The target was a vertebrate glutaredoxin-like protein.

Target sequence: MKSGSRSCRDCDKREDPCPLCDEAKEVLKPYNNRFILQEVDITLPENAAWYERYKFDIPVLHLNGQFLMMHRVNISKLEKQLLKLEQQGAGG

Starting minibinder sequence: QPLSGLRLRLSEREWYAMSDEEQDEYMRLRAEYYRRQGYDVEALYRAIAEEAYRRNGGAAAANFIVLAMPGARQ

The predicted pose of the binder on its target:
Amino acid sequence: MKSGSRSCRDCDKREDPCPLCDEAKEVLKPYNNRFILQEVDITLPENAAWYERYKFDIPVLHLNGQFLMMHRVNISKLEKQLLKLEQQGAGG
Amino acid sequence: QPLSGLRLRLSEREWYAMSDEEQDEYMRLRAEYYRRQGYDVEALYRAIAEEAYRRNGGAAAANFIVLAMPGARQ
């Protein structure tokens, strides 16, 4: 039971379905042969560091362990980063 | 007790007003803050990247991670 404080209108109502997370996965499908997509559940206890860092920013996207973007997928930025990786082997 | 003035959340306006370099620097500082708090995620990224490498037959492939809430609470 939530105690006391008024609840945020958006905070609890968007937890289970993440429409932006689903949209990100849809946008990324054409790129499936250019990267391996892995989804991380930040609510698991072992992922508390990710939860604390990103709980208000999801979906958060990383490429090869480097932060790339949050909130929504920016295709121009994605393609630039993939192109760099494919040309140089992504020195990072 | 707050850290040395590092803002842990930015509005969308503030985020999009930054250049890519400024965004990278902000995220690097935030990562360091959370590392000090015991929320180091580098080992987690390594494990995920290793699995992606193995799933791709040991060939180089970009590992793309989506941090999300896939409905863990039932």

All structures and binding outcomes described here were predicted by computation, and none was measured in an assay.

## Round 1: Two loop positions

The model suggested that A62R/M69R raised affinity, and the variant became the reference for subsequent substitutions. Binder Arg62 kept alanine's backbone pairing with target Ile36 and packing on Phe35, and also reached Asn64. On the binder's strand, Arg69 retained only target Thr43 of methionine's partners. Neither substitution could be credited alone.

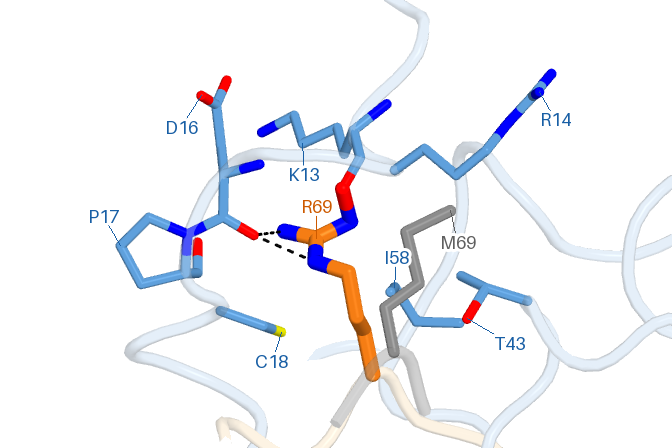
M69R near target Asp16, Thr43 and Ile58, with the old side chain gray, the new one orange and target residues blue. Throughout, dashed lines are the polar contacts of just the one model drawn; the text follows the consensus of the predictions, so the two can differ.

## Round 2: The third helix

With L44F/E51L, predicted binding dropped. Binder Phe44 lay against target Trp50 as leucine had, while Leu51 gave up glutamate's glancing contact with target Gln38. Nearby, binder Val41 lost target Ala49 and Arg53, suggesting that the helix sat less snugly.

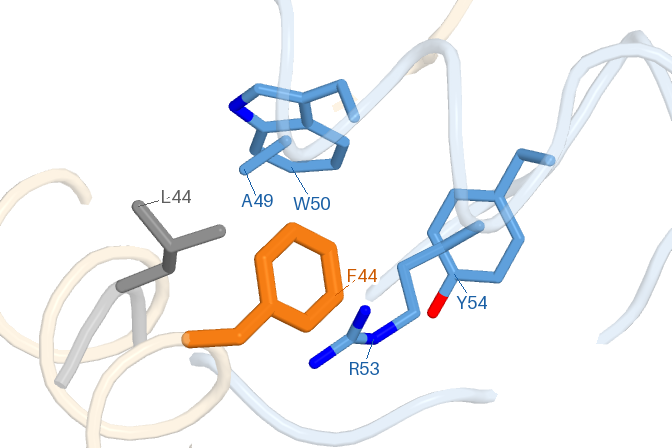
L44F near target Ala49, Trp50 and Arg53, with the old binder superposed on the new pose.

## Round 3: Before the strand

R62L was predicted to make the binder bind far less strongly. The pose shifted, and Leu62 left target Asn64 for a hydrophobic patch comprising Leu28, Phe35, Leu37 and Leu61. Binder Phe64 occupied that patch in the reference, so the leucine may have competed for it.

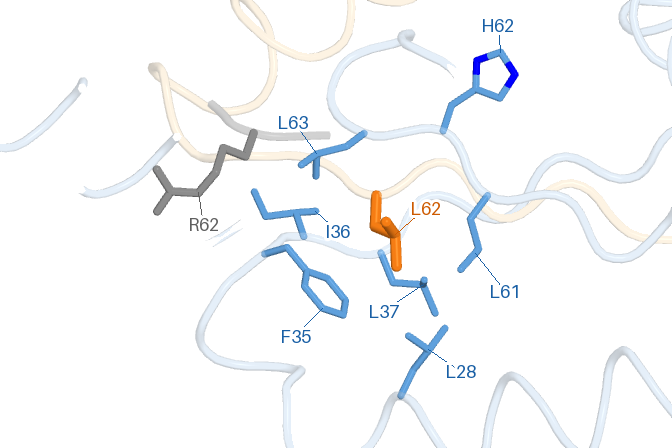
R62L near target Leu28, Phe35, Leu37 and Leu61, with the old binder superposed on the new pose.

## Round 4: The amino-terminal region

For this binder, G5Q/E12R hindered predicted binding. Loop position 5 made no lasting target contact in either form. In the first helix, Arg12 kept target His71 and added Leu20, but binder Trp15 lost target Phe67. The charge reversal may have been unfavorable near target Arg72, although it was not tested alone.

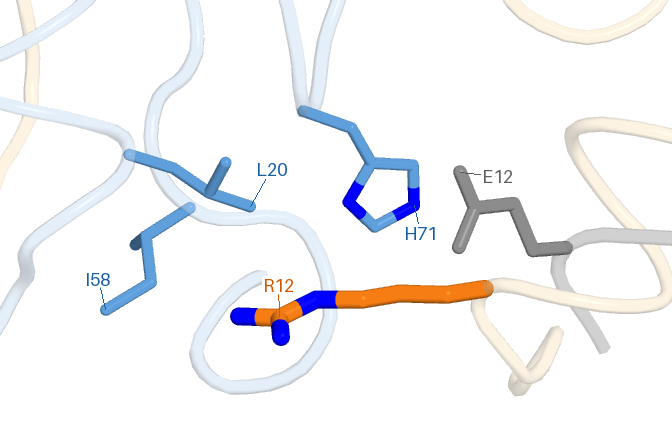
E12R with target Leu20, Ile58 and His71.

## Round 5: Loop and strand

The model suggested that R9L/F64E left affinity lower than before. Binder Leu9 preserved the contact with target Phe56. Glu64 left the hydrophobic patch that phenylalanine had filled and hydrogen-bonded to target Gln38 and Asn64, consistent with the cost of burying a carboxylate. Binder Ile65 gained target Leu61, while binder Tyr45 lost its hydrogen bond to target His62.

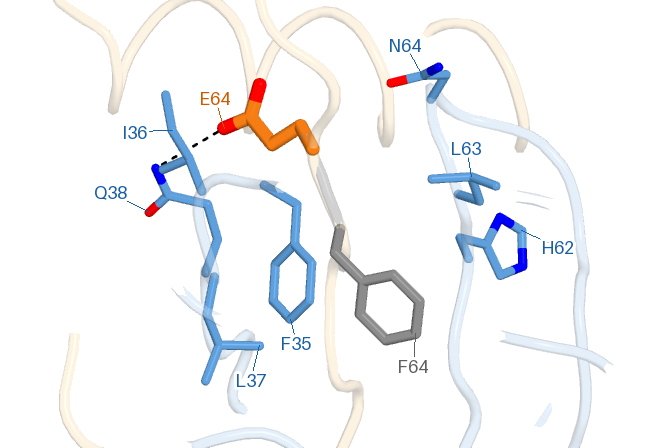
F64E with target Phe35, Gln38 and Asn64.

## Round 6: Positions 62 and 68

When R62L/A68W was tried, modelled binding fell sharply. The binder could not be placed reliably, so no new contacts could be read. Binder Ala68 had fitted against target Cys21 while pairing with the backbone of Val40 and Ile42. Tryptophan may have been too bulky there, but R62L had already been very costly alone.

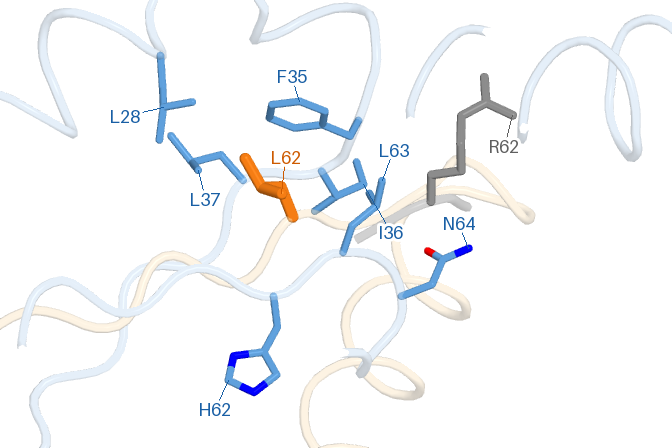
R62L near target Phe35, Ile36 and Asn64, with the variant superposed on the earlier design's pose.

## Round 7: Two methionines

Edited by R62M/R69M, the binder was expected to bind less strongly. Met62 added target Leu82, Leu85 and Glu86 to arginine's partners, and the restored Met69 regained target Ile58. These extra contacts did not explain the decline. The loss of positive charge was one possible cause.

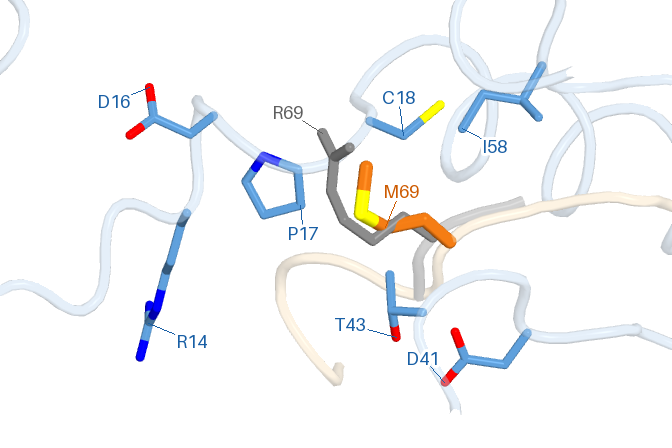
R69M with target Asp16, Asp41, Thr43 and Ile58.

## Round 8: Two aromatic positions

W15F/Y39K hindered binding in the model. Binder Phe15 touched target Phe67 and Met70, as tryptophan had. In a binder loop, Lys39 kept tyrosine's contacts and added a salt bridge to target Glu52. An exposed ion pair often contributes little, and this one may not have repaid the lost aromatic surface.

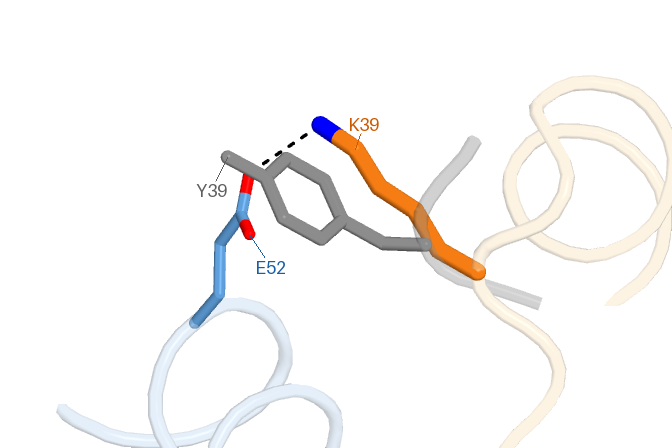
Y39K beside target Glu52.

## Round 9: The start of the strand

The model suggested that F64L left affinity far higher, and this variant replaced the round 1 design as the reference. Phenylalanine had filled the hydrophobic patch and paired with the backbone of target Ile36 and Gln38. Leu64 instead rested on target Ile36 and paired with Asn64.

The binder's strand had slipped by one residue. Ile65 now met target Phe35, Leu37 and Leu61, and binder Arg69 formed salt bridges with target Asp16, Asp22 and Glu39. This register plausibly matched side chains better to their surroundings. Glu64 had made a similar move in a variant that fared worse, so a nonpolar side chain against target Ile36 may also have mattered.

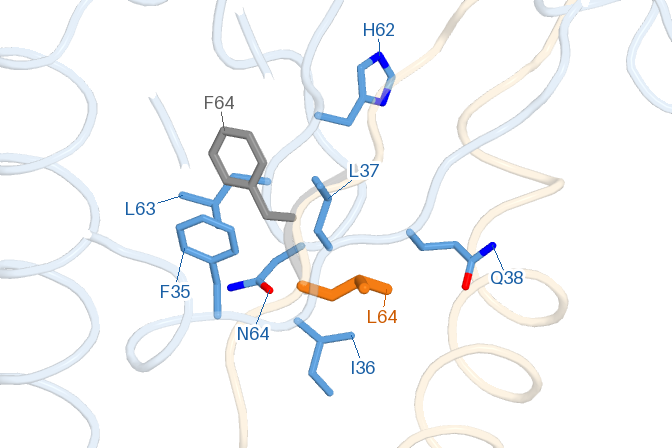
F64L with target Phe35, Ile36, Leu37 and Asn64.

## Round 10: Position 45

With Y45P, computed binding dropped steeply. Binder Tyr45 had covered target Asn64 and Gly65, whereas proline reached only Gly65. Proline also lacks the amide hydrogen used in helical hydrogen bonding, so it may have distorted the third helix as well as shrinking the contact.

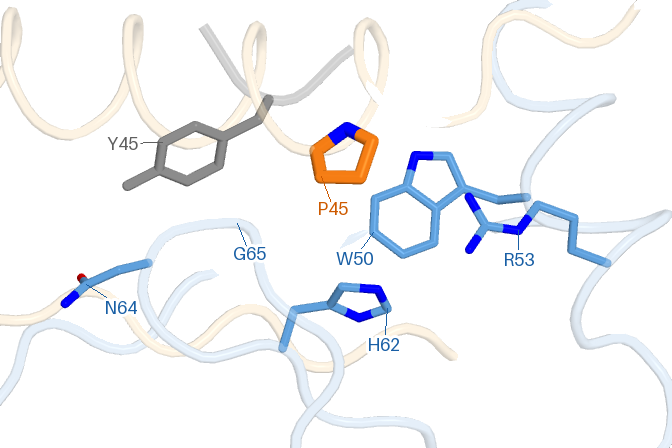
Y45P with target His62, Asn64 and Gly65.

## Round 11: Position 63

N63F was predicted to make the binder hold the target much less tightly. In the loop before the strand, Asn63 had touched target Phe35 and Leu85, paired with Ile36 and hydrogen-bonded to Asn64. Phe63 moved its backbone pairing to target Asn64, and the pose changed. The small polar residue probably helped to set the register.

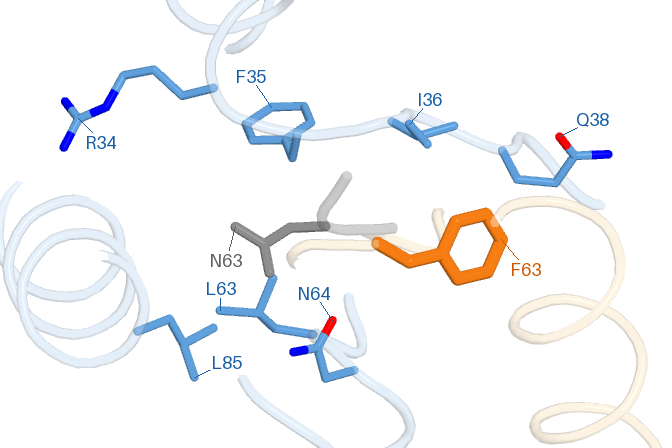
N63F with target Phe35, Ile36, Asn64 and Leu85.

## Round 12: Helix and strand

For this binder, E42W/L64I greatly hindered predicted binding. In the third helix, Trp42 forfeited glutamate's salt bridge to target Arg53 and only grazed Gly65. Binder Ile64 kept all of leucine's contacts. The lost ion pair was the more visible explanation, but a cost from isoleucine's branching could not be excluded.

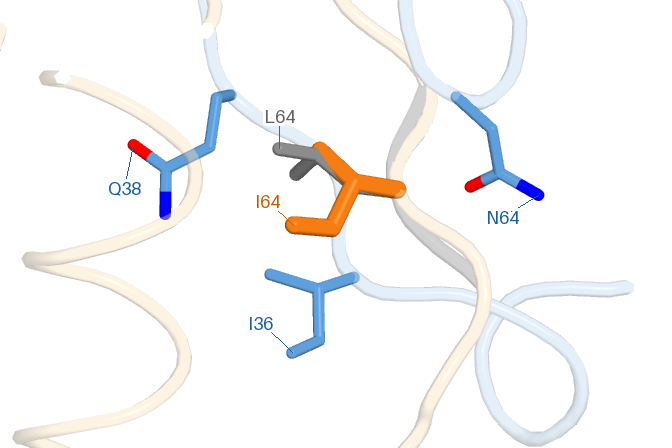
L64I with target Ile36, Gln38 and Asn64.

## Round 13: The second helix

The model suggested that M27Y left affinity much lower. Binder Met27 had lain against target Phe67 and Met70; tyrosine kept Phe67 but exchanged Met70 for Tyr54. Binder Tyr39 also lost its backbone hydrogen bond to target Arg53. A flexible thioether apparently suited this surface better than a rigid ring.

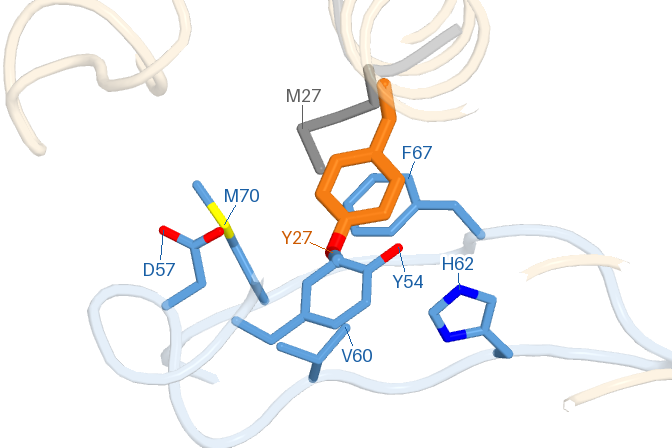
M27Y with target Tyr54, Phe67 and Met70.

## Round 14: After the strand

When P70L/G71D was tried, predicted binding fell markedly. Leu70 traded proline's contacts with target Cys18 and Ile58 for Asp41. Binder Asp71 touched target Pro17 but lost glycine's backbone hydrogen bond to target Asp41. The proline and glycine may have supported a turn that their replacements could not.

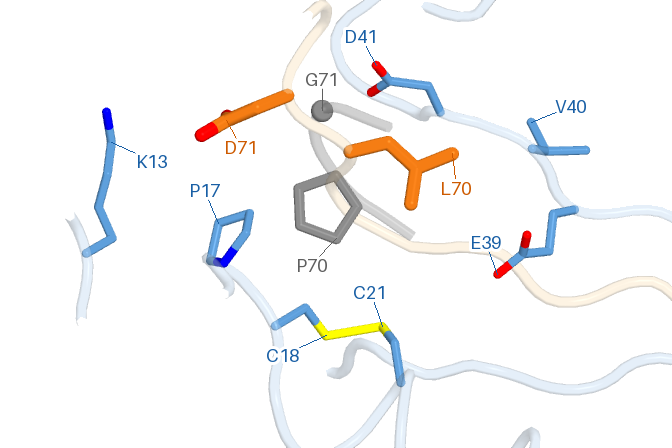
P70L/G71D with target Pro17, Cys18 and Asp41.

## Round 15: Positions 9 and 68

Edited by R9K/A68Q, the binder was expected to bind far more weakly. Lys9 still met target Phe56. Binder Ala68 had sat against target Trp50 and paired with Val60, but in a shifted pose Gln68 paired with target Val40 and Ile42, the former partners of binder Arg69. The longer side chain probably forced the strand out of register.

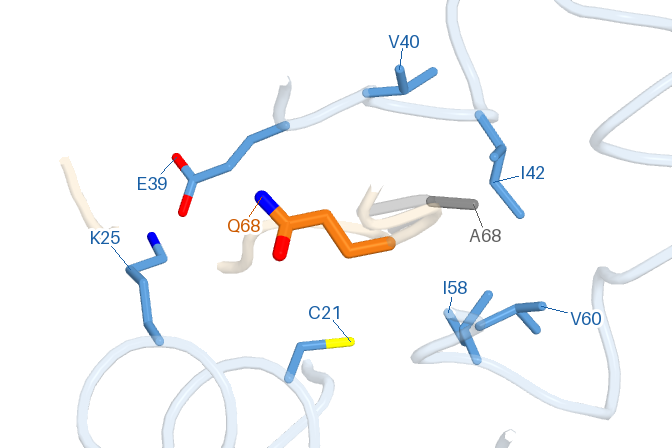
A68Q with target Cys21, Glu39, Val40, Ile42 and Val60.

## Round 16: Positions 42 and 65

E42R/I65R severely hindered modelled binding, and no dependable pose emerged. Judging from the reference, Arg42 would have faced a like charge at target Arg53, and Arg65 would have carried charge into the target's hydrophobic patch. Either could have caused the decline.

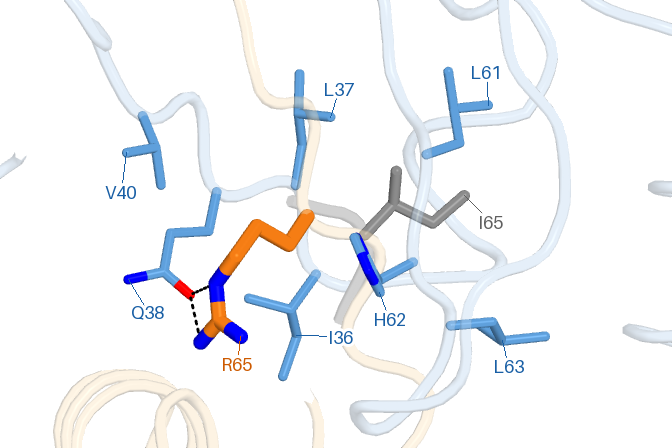
I65R with target Ile36, Leu37 and Leu61.

## What the predictions favored

The best design was that of round 9, which carried A62R/F64L/M69R and was predicted to bind far better than the start.

Final sequence: QPLSGLRLRLSEREWYAMSDEEQDEYMRLRAEYYRRQGYDVEALYRAIAEEAYRRNGGAAARNLIVLARPGARQ

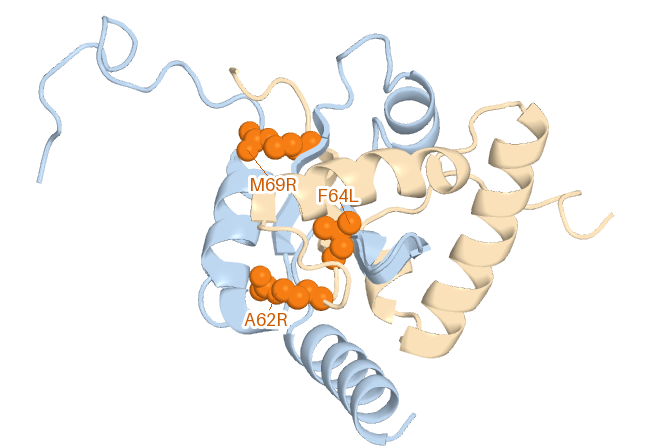
The final complex, with the target pale blue, the binder pale orange and the side chains of A62R/F64L/M69R as orange spheres.

The predictions favored a binder segment, residues 63 to 69, that paired with target Ile36, Gln38, Val40 and Ile42 on one side and Val60, His62 and Asn64 on the other. Its preferred form had polar Asn63, Leu64 against target Ile36, Ile65 in the hydrophobic patch, small Ala68 against target Trp50, and Arg69 among the target's carboxylates. Arg62, Pro70 and Gly71 flanked it.

From the binder's helices, the favored contacts were Trp15 and flexible Met27 on target Phe67 and Met70, acidic Glu42 opposite target Arg53, and Tyr45 over target Asn64 and Gly65. Only binder positions 27, 45, 62, 63 and 64 were tested singly, so the other preferences were less certain.

The predictions disfavored leucine at binder position 62, aromatic rings at 27, 63 and 64, and proline at 45. More tentatively, they disfavored bulk at 68, charge at 64 or 65, and loss of the acid at 42. Preserving the strand's register appeared to matter more than adding contacts.